# Reading a minibinder's interface with GfcB/YjbF

The surface this binder covers is a stretch of β-strands, bordered by loops and a short helix near the start of the target chain. It belongs to the group 4 capsule polysaccharide lipoprotein GfcB/YjbF from Sinimarinibacterium flocculans, of which the sequence here may be one domain.

Target: MATLEDLPYASMFLRVGDRFQALLLLGHVASDGTQTWYGVDGLALQLRDQRVIYSRGLPVDLFESHAAGSRVETPVDCGGDQSVAVPERLHYSRLREQQRFFTEVRESVVCTREAIVTPGYSGMALRIDERVALLPDPRRQTRTRWLAEETGQLLRLEYGEHPWYPQIALYLIKPVAPR

Starting minibinder, 71 residues: NDPGEIDLGRVKLILEDKGKPVTVEFSIYKKDGEYKVKIKAKDSNGDPVTISKKILSIVLLYIEIIKLFLN

In silico complex, binder last:
Amino acid sequence: MATLEDLPYASMFLRVGDRFQALLLLGHVASDGTQTWYGVDGLALQLRDQRVIYSRGLPVDLFESHAAGSRVETPVDCGGDQSVAVPERLHYSRLREQQRFFTEVRESVVCTREAIVTPGYSGMALRIDERVALLPDPRRQTRTRWLAEETGQLLRLEYGEHPWYPQIALYLIKPVAPR
Amino acid sequence: NDPGEIDLGRVKLILEDKGKPVTVEFSIYKKDGEYKVKIKAKDSNGDPVTISKKILSIVLLYIEIIKLFLN
Repeated sequence: MATLEDLPYASMFLRVGDRFQALLLLGHVASDGTQTWYGVDGLALQLRDQRVIYSRGLPVDLFESHAAGSRVETPVDCGGDQSVAVPERLHYSRLREQQRFFTEVRESVVCTREAIVTPGYSGMALRIDERVALLPDPRRQTRTRWLAEETGQLLRLEYGEHPWYPQIALYLIKPVAPR
Repeated sequence: NDPGEIDLGRVKLILEDKGKPVTVEFSIYKKDGEYKVKIKAKDSNGDPVTISKKILSIVLLYIEIIKLFLN
């Protein structure tokens, strides 16, 4: 009987909206921490700093993403009412088919602490809810990520609905082995 | 493809079986209200191979995990 330890790859389950699903396997981790995850038929997705920065093969793709000097990974005191608006974070994103450009601004960040059960982790997670502006579009996108409290491992990521930016969800199955 | 079939995802893995690499592709689909799986295994030359218990166990584990997200 196989267990998660028997799986040969770090892996995640991907959804985009309610009609696209795929299993992703970790293929590469660059020196700057950028992770490249692969699915079948040329599907690829890159993560950096717990954010999707590139995709190929999704229903709507992110061509590139640039973070402009933002370092928001502060230890947030989850469990208190801690919310920090970080309007200075600028980020350009392109969607391949229409070449849309956005400046991303995190308008609010709320961190709470909650129990979570995943295939490879059961315990307390830091839940980080963000409200993100995608300027100049007037609509906002909610983004949530769950980090294992014990290790900081990204367990789950969910982007909300937006007319232009894809509704990506990622669910960790097997983490990257520590090293 | 099949009118009653909904493709819920396809996966390709390279697994070790008896010291040799085996490429395993599987897909999960829903037909007549039931989840079903198609599995193919090939050696490094692309020739079909029999799916071992080890490979099947790994594929079944992925399937059970993926089902948690498809509800």

All structures and effects below come from prediction, and none is confirmed by experiment. Each round edits the incumbent, the best design so far, and is judged against it. The starting design, which has no reliably predicted position on the target, is the first incumbent.

## The binder's first strand

Q: Does the L13R variant represent an improvement in predicted binding?

A: No, a regression. A hydrophobic strand residue becomes long and positively charged. Neither version settles on the target, so no contact explains the decline.

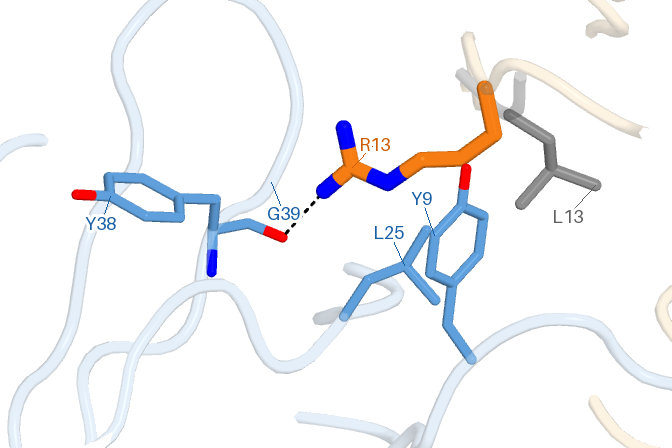
L13R near target Y9, L25, Y38 and G39, with the old side chain gray, the new one orange and target residues blue. Only one of the repeated predictions is pictured each time, with dashes for its possible hydrogen bonds; the text follows the consensus of the predictions, so the two can differ.

Q: Does I14E make this a weaker binder in the model?

A: No, predicted binding is about the same. Glutamate puts a negative charge in place of a branched, strand-friendly side chain, but the binder's placement stays uncertain and the edit is dropped.

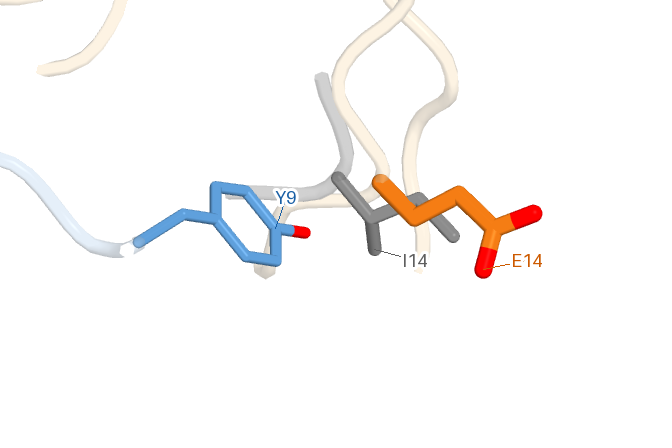
I14E beside target Y9.

Q: Rank V11K, I14F, S57E and L61Q together against the incumbent: which is predicted to bind more strongly?

A: The incumbent. The strand gains a lysine and an aromatic ring, and the helix a glutamate and a glutamine. Losing hydrophobic side chains at binder positions 11 and 61 may matter, but neither design docks clearly enough to tell.

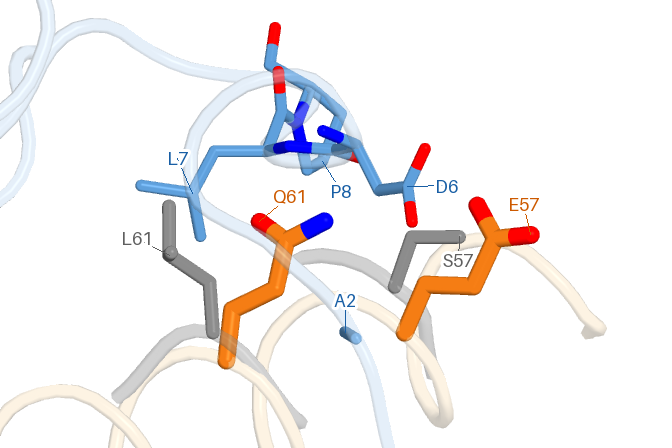
L61Q and S57E near target A2, D6, L7 and P8, with the old binder laid onto the new pose.

Q: Should I expect K12Q to boost binding?

A: No, expect essentially no change. Glutamine removes a positive charge from the strand while staying polar. The binder still finds no definite site, and the starting design remains the incumbent.

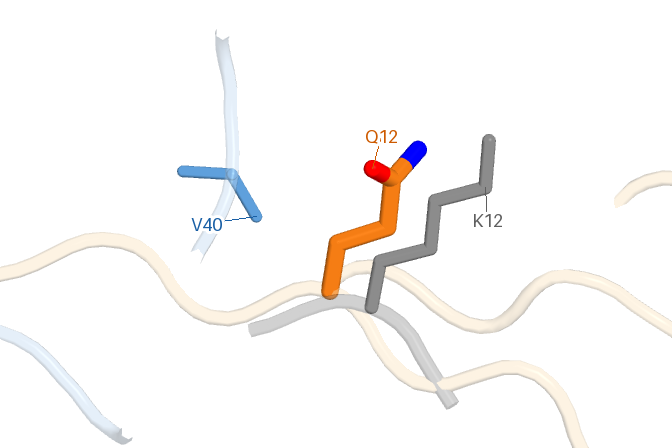
K12Q beside target V40.

Q: State whether G9V with L13Y is predicted to be favourable or unfavourable for binding.

A: Favourable, and the pair becomes the incumbent. The binder now takes a definite position, with its V9 against target F13 and its Y13 against target Y9 and L25. Valine suits a strand better than flexible glycine and offers a nonpolar surface to the target's ring, while tyrosine adds a broad aromatic face. Either could help, and this round cannot divide the credit.

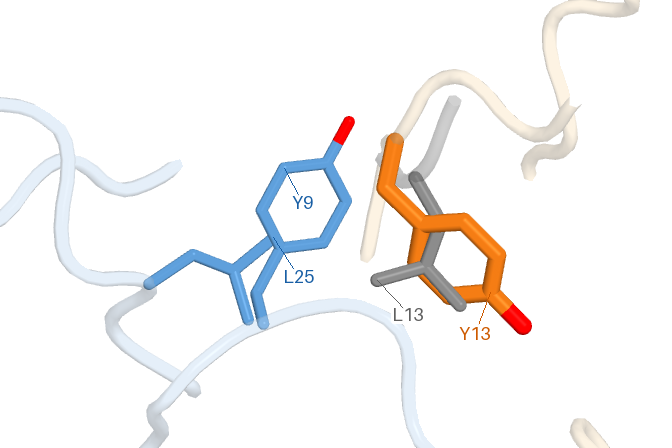
L13Y with target Y9 and L25.

## The helix and the neighbouring strand

Q: Do I58S, L61I, Y62K and L70N together improve predicted binding?

A: No, they cause a large regression, and the docking becomes unreliable. In the incumbent, binder L61 rests against target A2, T3 and L7. Binder Y62 lies on target L7, S11 and L23 and hydrogen-bonds to that serine, while binder I58 and L70 make only glancing contacts. Replacing the tyrosine's ring with a charged chain is a plausible cause, though the other edits may contribute.

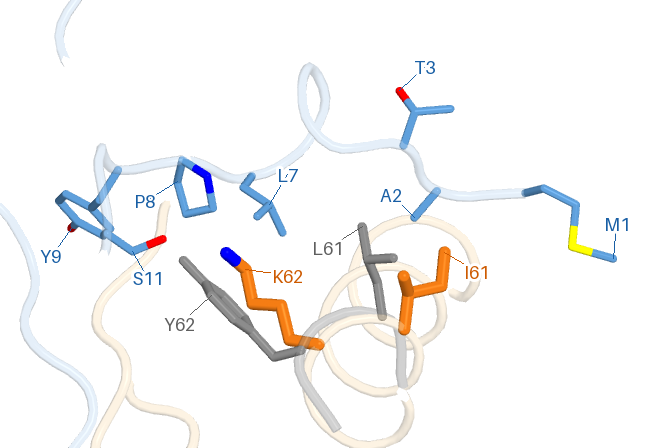
Y62K and L61I near target A2, T3, L7 and S11, with the variant laid onto the earlier design's pose.

Q: Do I66T and F69M make this a weaker binder in the model?

A: Yes, weaker. In the incumbent, binder I66 and F69 both press on target F13. Binder F69 also reaches target Y171 and I173, and its backbone hydrogen-bonds to target R15. Threonine is smaller and more polar than isoleucine, and methionine more flexible than phenylalanine. Together they may loosen this hydrophobic cluster, and the variant has no dependable placement.

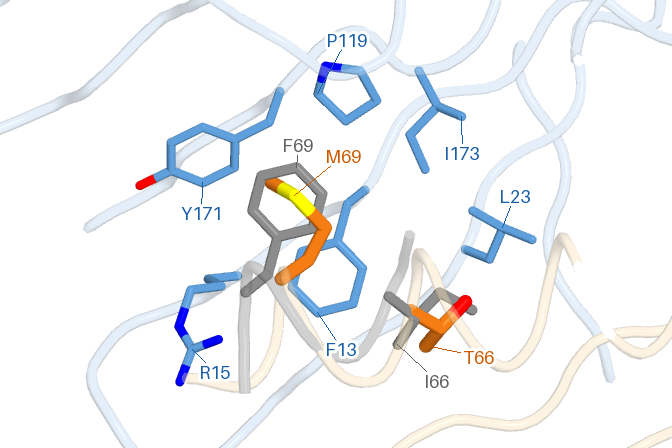
F69M and I66T among target F13, R15, Y171 and I173.

Q: Rank R10F, Y13R, I14K and L70F together against the incumbent: which is predicted to bind more strongly?

A: The incumbent, by a wide margin. Its R10 lies against target V40 and forms a salt bridge with target D41, which phenylalanine cannot do. Arginine also replaces the binder ring that meets target Y9 and L25. Binder position 14 bonds to target Y9 through its backbone, and position 70 is peripheral, so the first two edits are likelier suspects. The variant's position is too uncertain to confirm this.

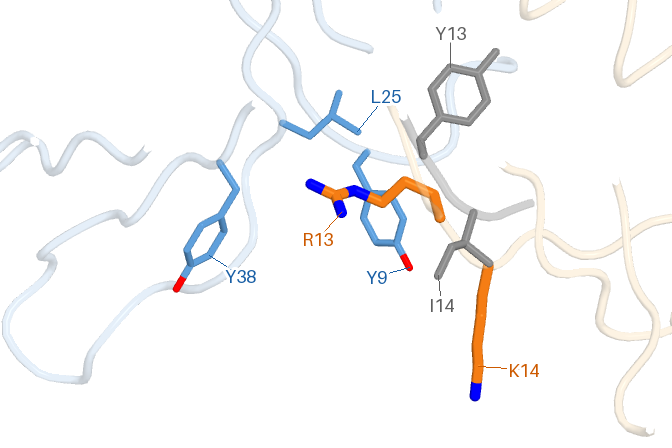
Y13R and I14K near target Y9, L25 and Y38.

Q: Should I expect L61S, I65L, F69L and L70I together to boost binding?

A: No, expect a steep decline. Serine removes most of the nonpolar side chain that covers target A2, T3 and L7. The other edits stay hydrophobic but change shape, including at binder I65, which fits against target P119 and I173. The model no longer places the binder with confidence, perhaps because several helix contacts are disturbed at once.

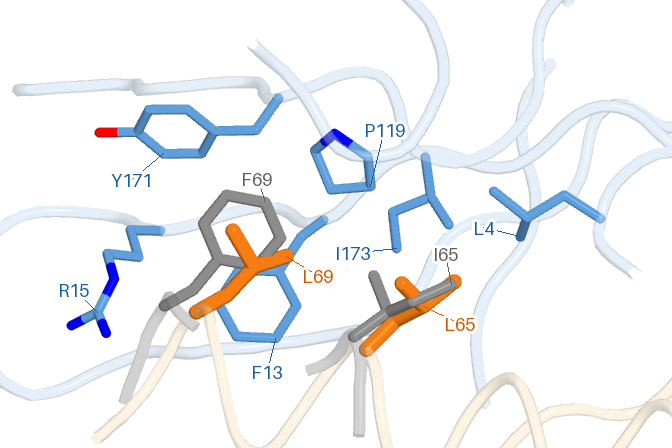
F69L and I65L near target F13, P119, Y171 and I173.

Q: State whether V9K with I58L is predicted to be favourable or unfavourable for binding.

A: Strongly unfavourable, and the defined pose is lost. Binder I58 only grazes target A2, D6, L7 and P8, and leucine is a conservative replacement. Binder V9 sits on target F13, where a long, charged lysine probably fits less well, although that edit is not tested alone.

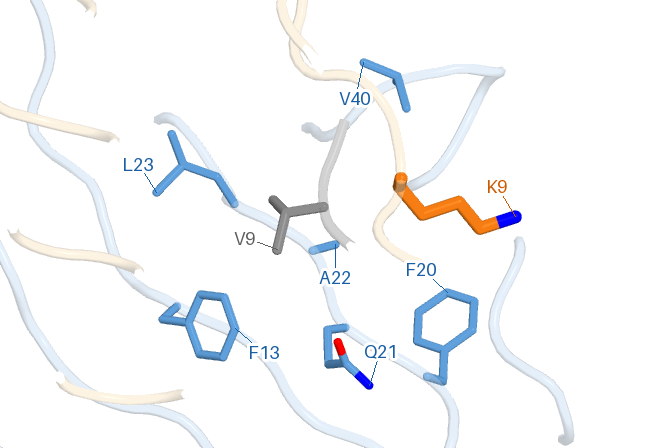
V9K near target F13, Q21 and L23, with the variant laid onto the earlier design's pose.

Q: Does the variant with F69Y and L70K represent an improvement in predicted binding?

A: No, a regression, with no clear docking. Tyrosine brings a hydroxyl into the largely nonpolar site formed by target F13, Y171 and I173. Lysine puts a positive charge where binder L70 brushes target F13, R15 and Q21. A poorly accommodated hydroxyl or repulsion from the arginine could explain the result.

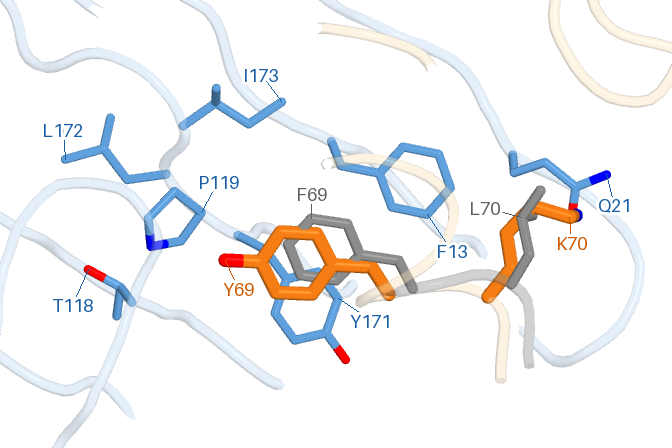
F69Y and L70K near target F13, Q21, Y171 and I173.

## The two ends of the helix

Q: Does K53S make this a weaker binder in the model?

A: No, predicted binding is essentially unchanged. Neither lysine nor serine at this early helix position keeps in contact with the target, which fits the neutral result. The edit is not kept.

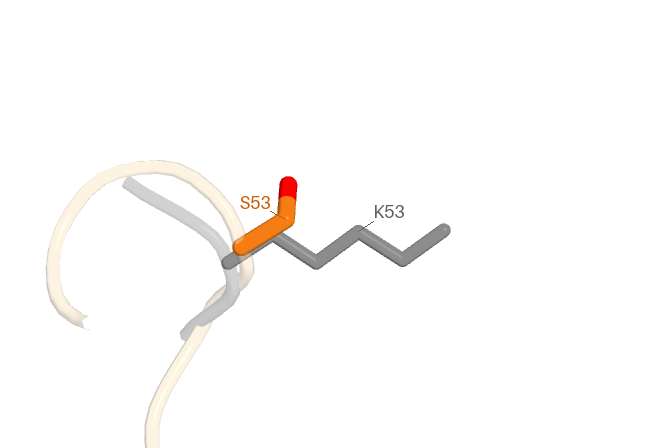
K53S, with no target residue close enough to draw.

Q: Rank F69L with L70S against the incumbent: which is predicted to bind more strongly?

A: Neither; they look equivalent, so the incumbent stays. Binder L69 keeps the phenylalanine's contacts with target F13, Y171 and I173 and its backbone bond to target R15. Binder S70 trades leucine's light contacts for a hydrogen bond to target Q21 and a backbone bond to target R15, and binder L61 now reaches target L4. An aromatic ring at position 69 therefore seems dispensable, at least alongside this serine.

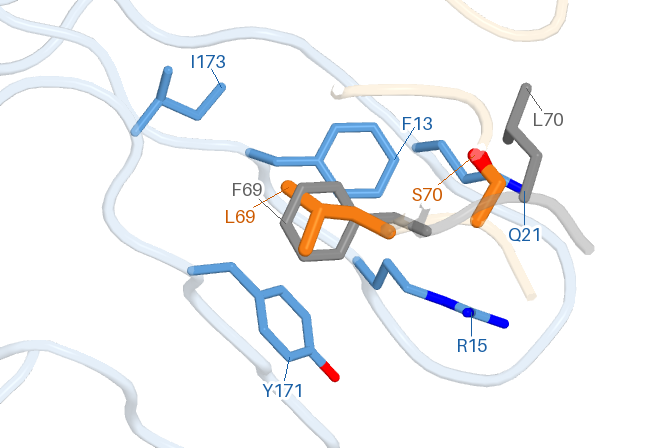
F69L and L70S with target F13, R15, Q21, Y171 and I173.

Q: Should I expect L68F to boost binding?

A: Yes, a large boost is predicted, and this variant becomes the incumbent. Neither leucine nor phenylalanine here makes lasting contact with the target, so direct contacts do not explain the gain. Elsewhere, binder L8 acquires a backbone hydrogen bond to target Q21. The larger ring may steady the binder's own fold and help present its strand and helix.

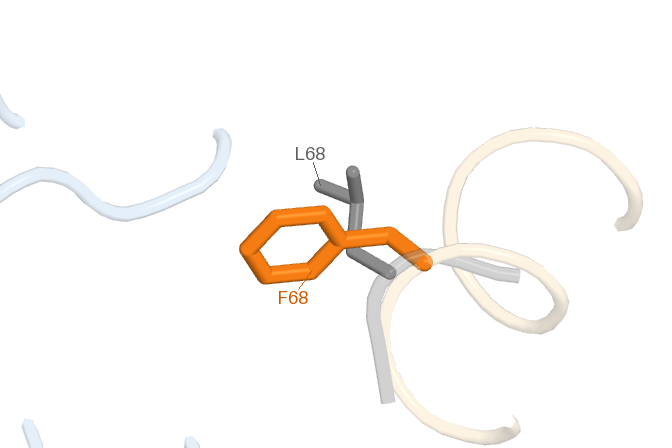
L68F, with no target residue within drawing range.

## The strand beside target Y9 and V40

Q: State whether K12Q is predicted to be favourable or unfavourable on this incumbent.

A: Unfavourable, although it is neutral on the starting design. Lysine and glutamine both just skim target L25 and V40, so the contacts offer no explanation for the decline.

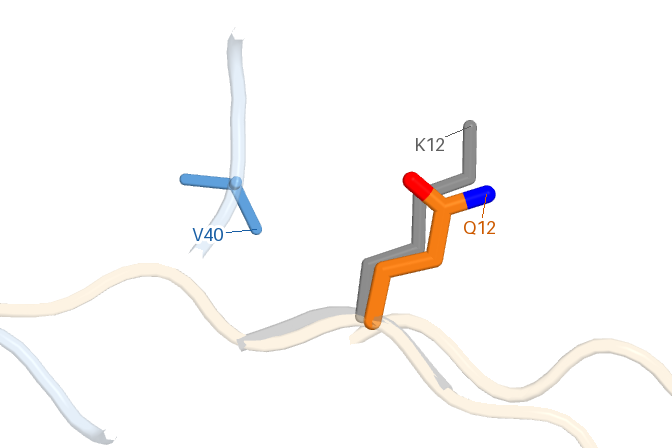
K12Q next to target V40.

Q: Does I14E with D32N improve predicted binding?

A: No, it is a large regression. Binder position 14 keeps its backbone hydrogen bond to target Y9, and loop position 32 stays clear of the target with either residue. Both edits alter charge, but the contacts do not reveal why the pair fares so poorly or which edit is responsible.

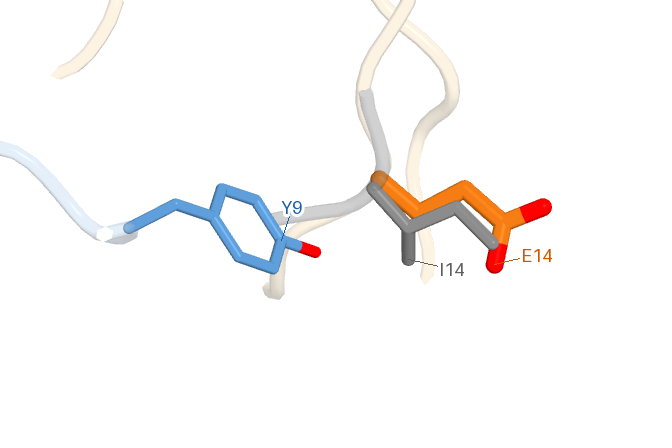
I14E next to target Y9.

Q: Do I14V and Y62V make this a weaker binder in the model?

A: Yes, weaker. Binder V14 preserves the backbone bond to target Y9. Binder V62, however, only just reaches target L7 and L23 and cannot make tyrosine's hydrogen bond to target S11. The backbone bond from binder L8 to target Q21 also disappears. Shrinking position 62 is the likelier cause, though it is not isolated.

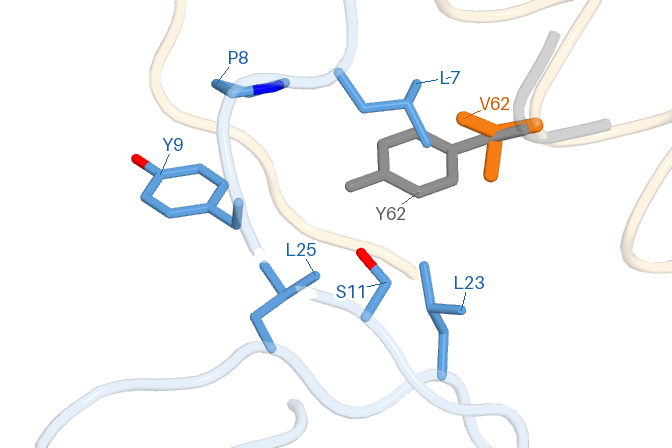
Y62V among target L7, S11, L23 and L25.

Q: Rank K12Q, Y13L, I14E and I55T together against the incumbent: which is predicted to bind more strongly?

A: The variant appears stronger and becomes the incumbent. Binder Y13 lies against target P8, Y9 and L25, whereas the restored leucine only grazes target L23 and L25. Binder Y62 now reaches target L25, possibly using the freed space, while the bond from binder L8 to target Q21 is lost. Binder Q12 still skims target L25 and V40, E14 keeps its backbone bond to target Y9, and T55, like the isoleucine before it, stays off the target. No single edit can be credited. K12Q and I14E both appear in losing variants of the same incumbent, so their effects may depend on the accompanying edits.

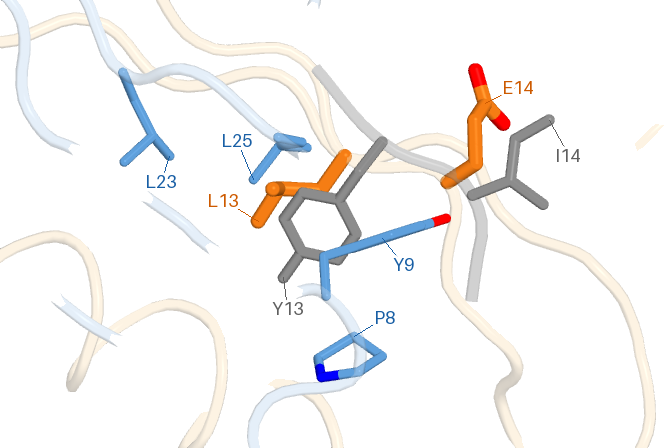
Y13L and I14E with target P8, Y9, L23 and L25.

## What this target wants

That last variant is the best overall, with a confidently modelled interface and far better predicted binding than the start. It carries G9V, K12Q, I14E, I55T and L68F, with position 13 back at leucine.

Final design: NDPGEIDLVRVQLELEDKGKPVTVEFSIYKKDGEYKVKIKAKDSNGDPVTISKKTLSIVLLYIEIIKFFLN

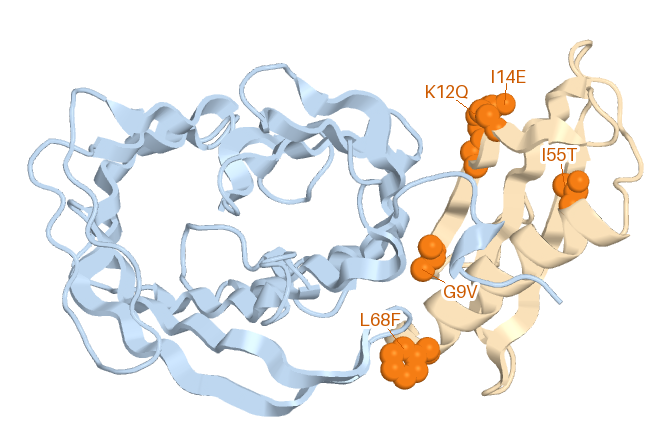
The whole final complex, with the target pale blue, the binder pale orange and side chains that differ from the start as orange spheres.

The predictions favor a mostly hydrophobic interface shared between a strand and a helix. On the binder's strand, V9 meets target F13, V11 meets target L23 and L15 meets target P8. Binder R10 supplies a salt bridge to target D41. Binder position 14 bonds to target Y9 through its backbone, which several side chains allow, and position 13 accepts leucine or tyrosine.

On the binder's helix, they favor leucine at 61 against target A2, T3, L4 and L7, and tyrosine at 62 to cover target L7, L23 and L25 while bonding to target S11. Binder I65, I66 and F69 supply nonpolar bulk for the patch formed by target F13, P119, Y171 and I173. Leucine at 69 is tolerated when paired with serine at 70. Phenylalanine at 68 is favored even though it does not contact the target.

The predictions argue against arginine at binder position 13. More tentatively, since these edits come in groups, they disfavor lysine at 9 or 70, losing the arginine at 10, polar residues at 61 or 66, and replacing the tyrosine at 62 with a small or charged side chain.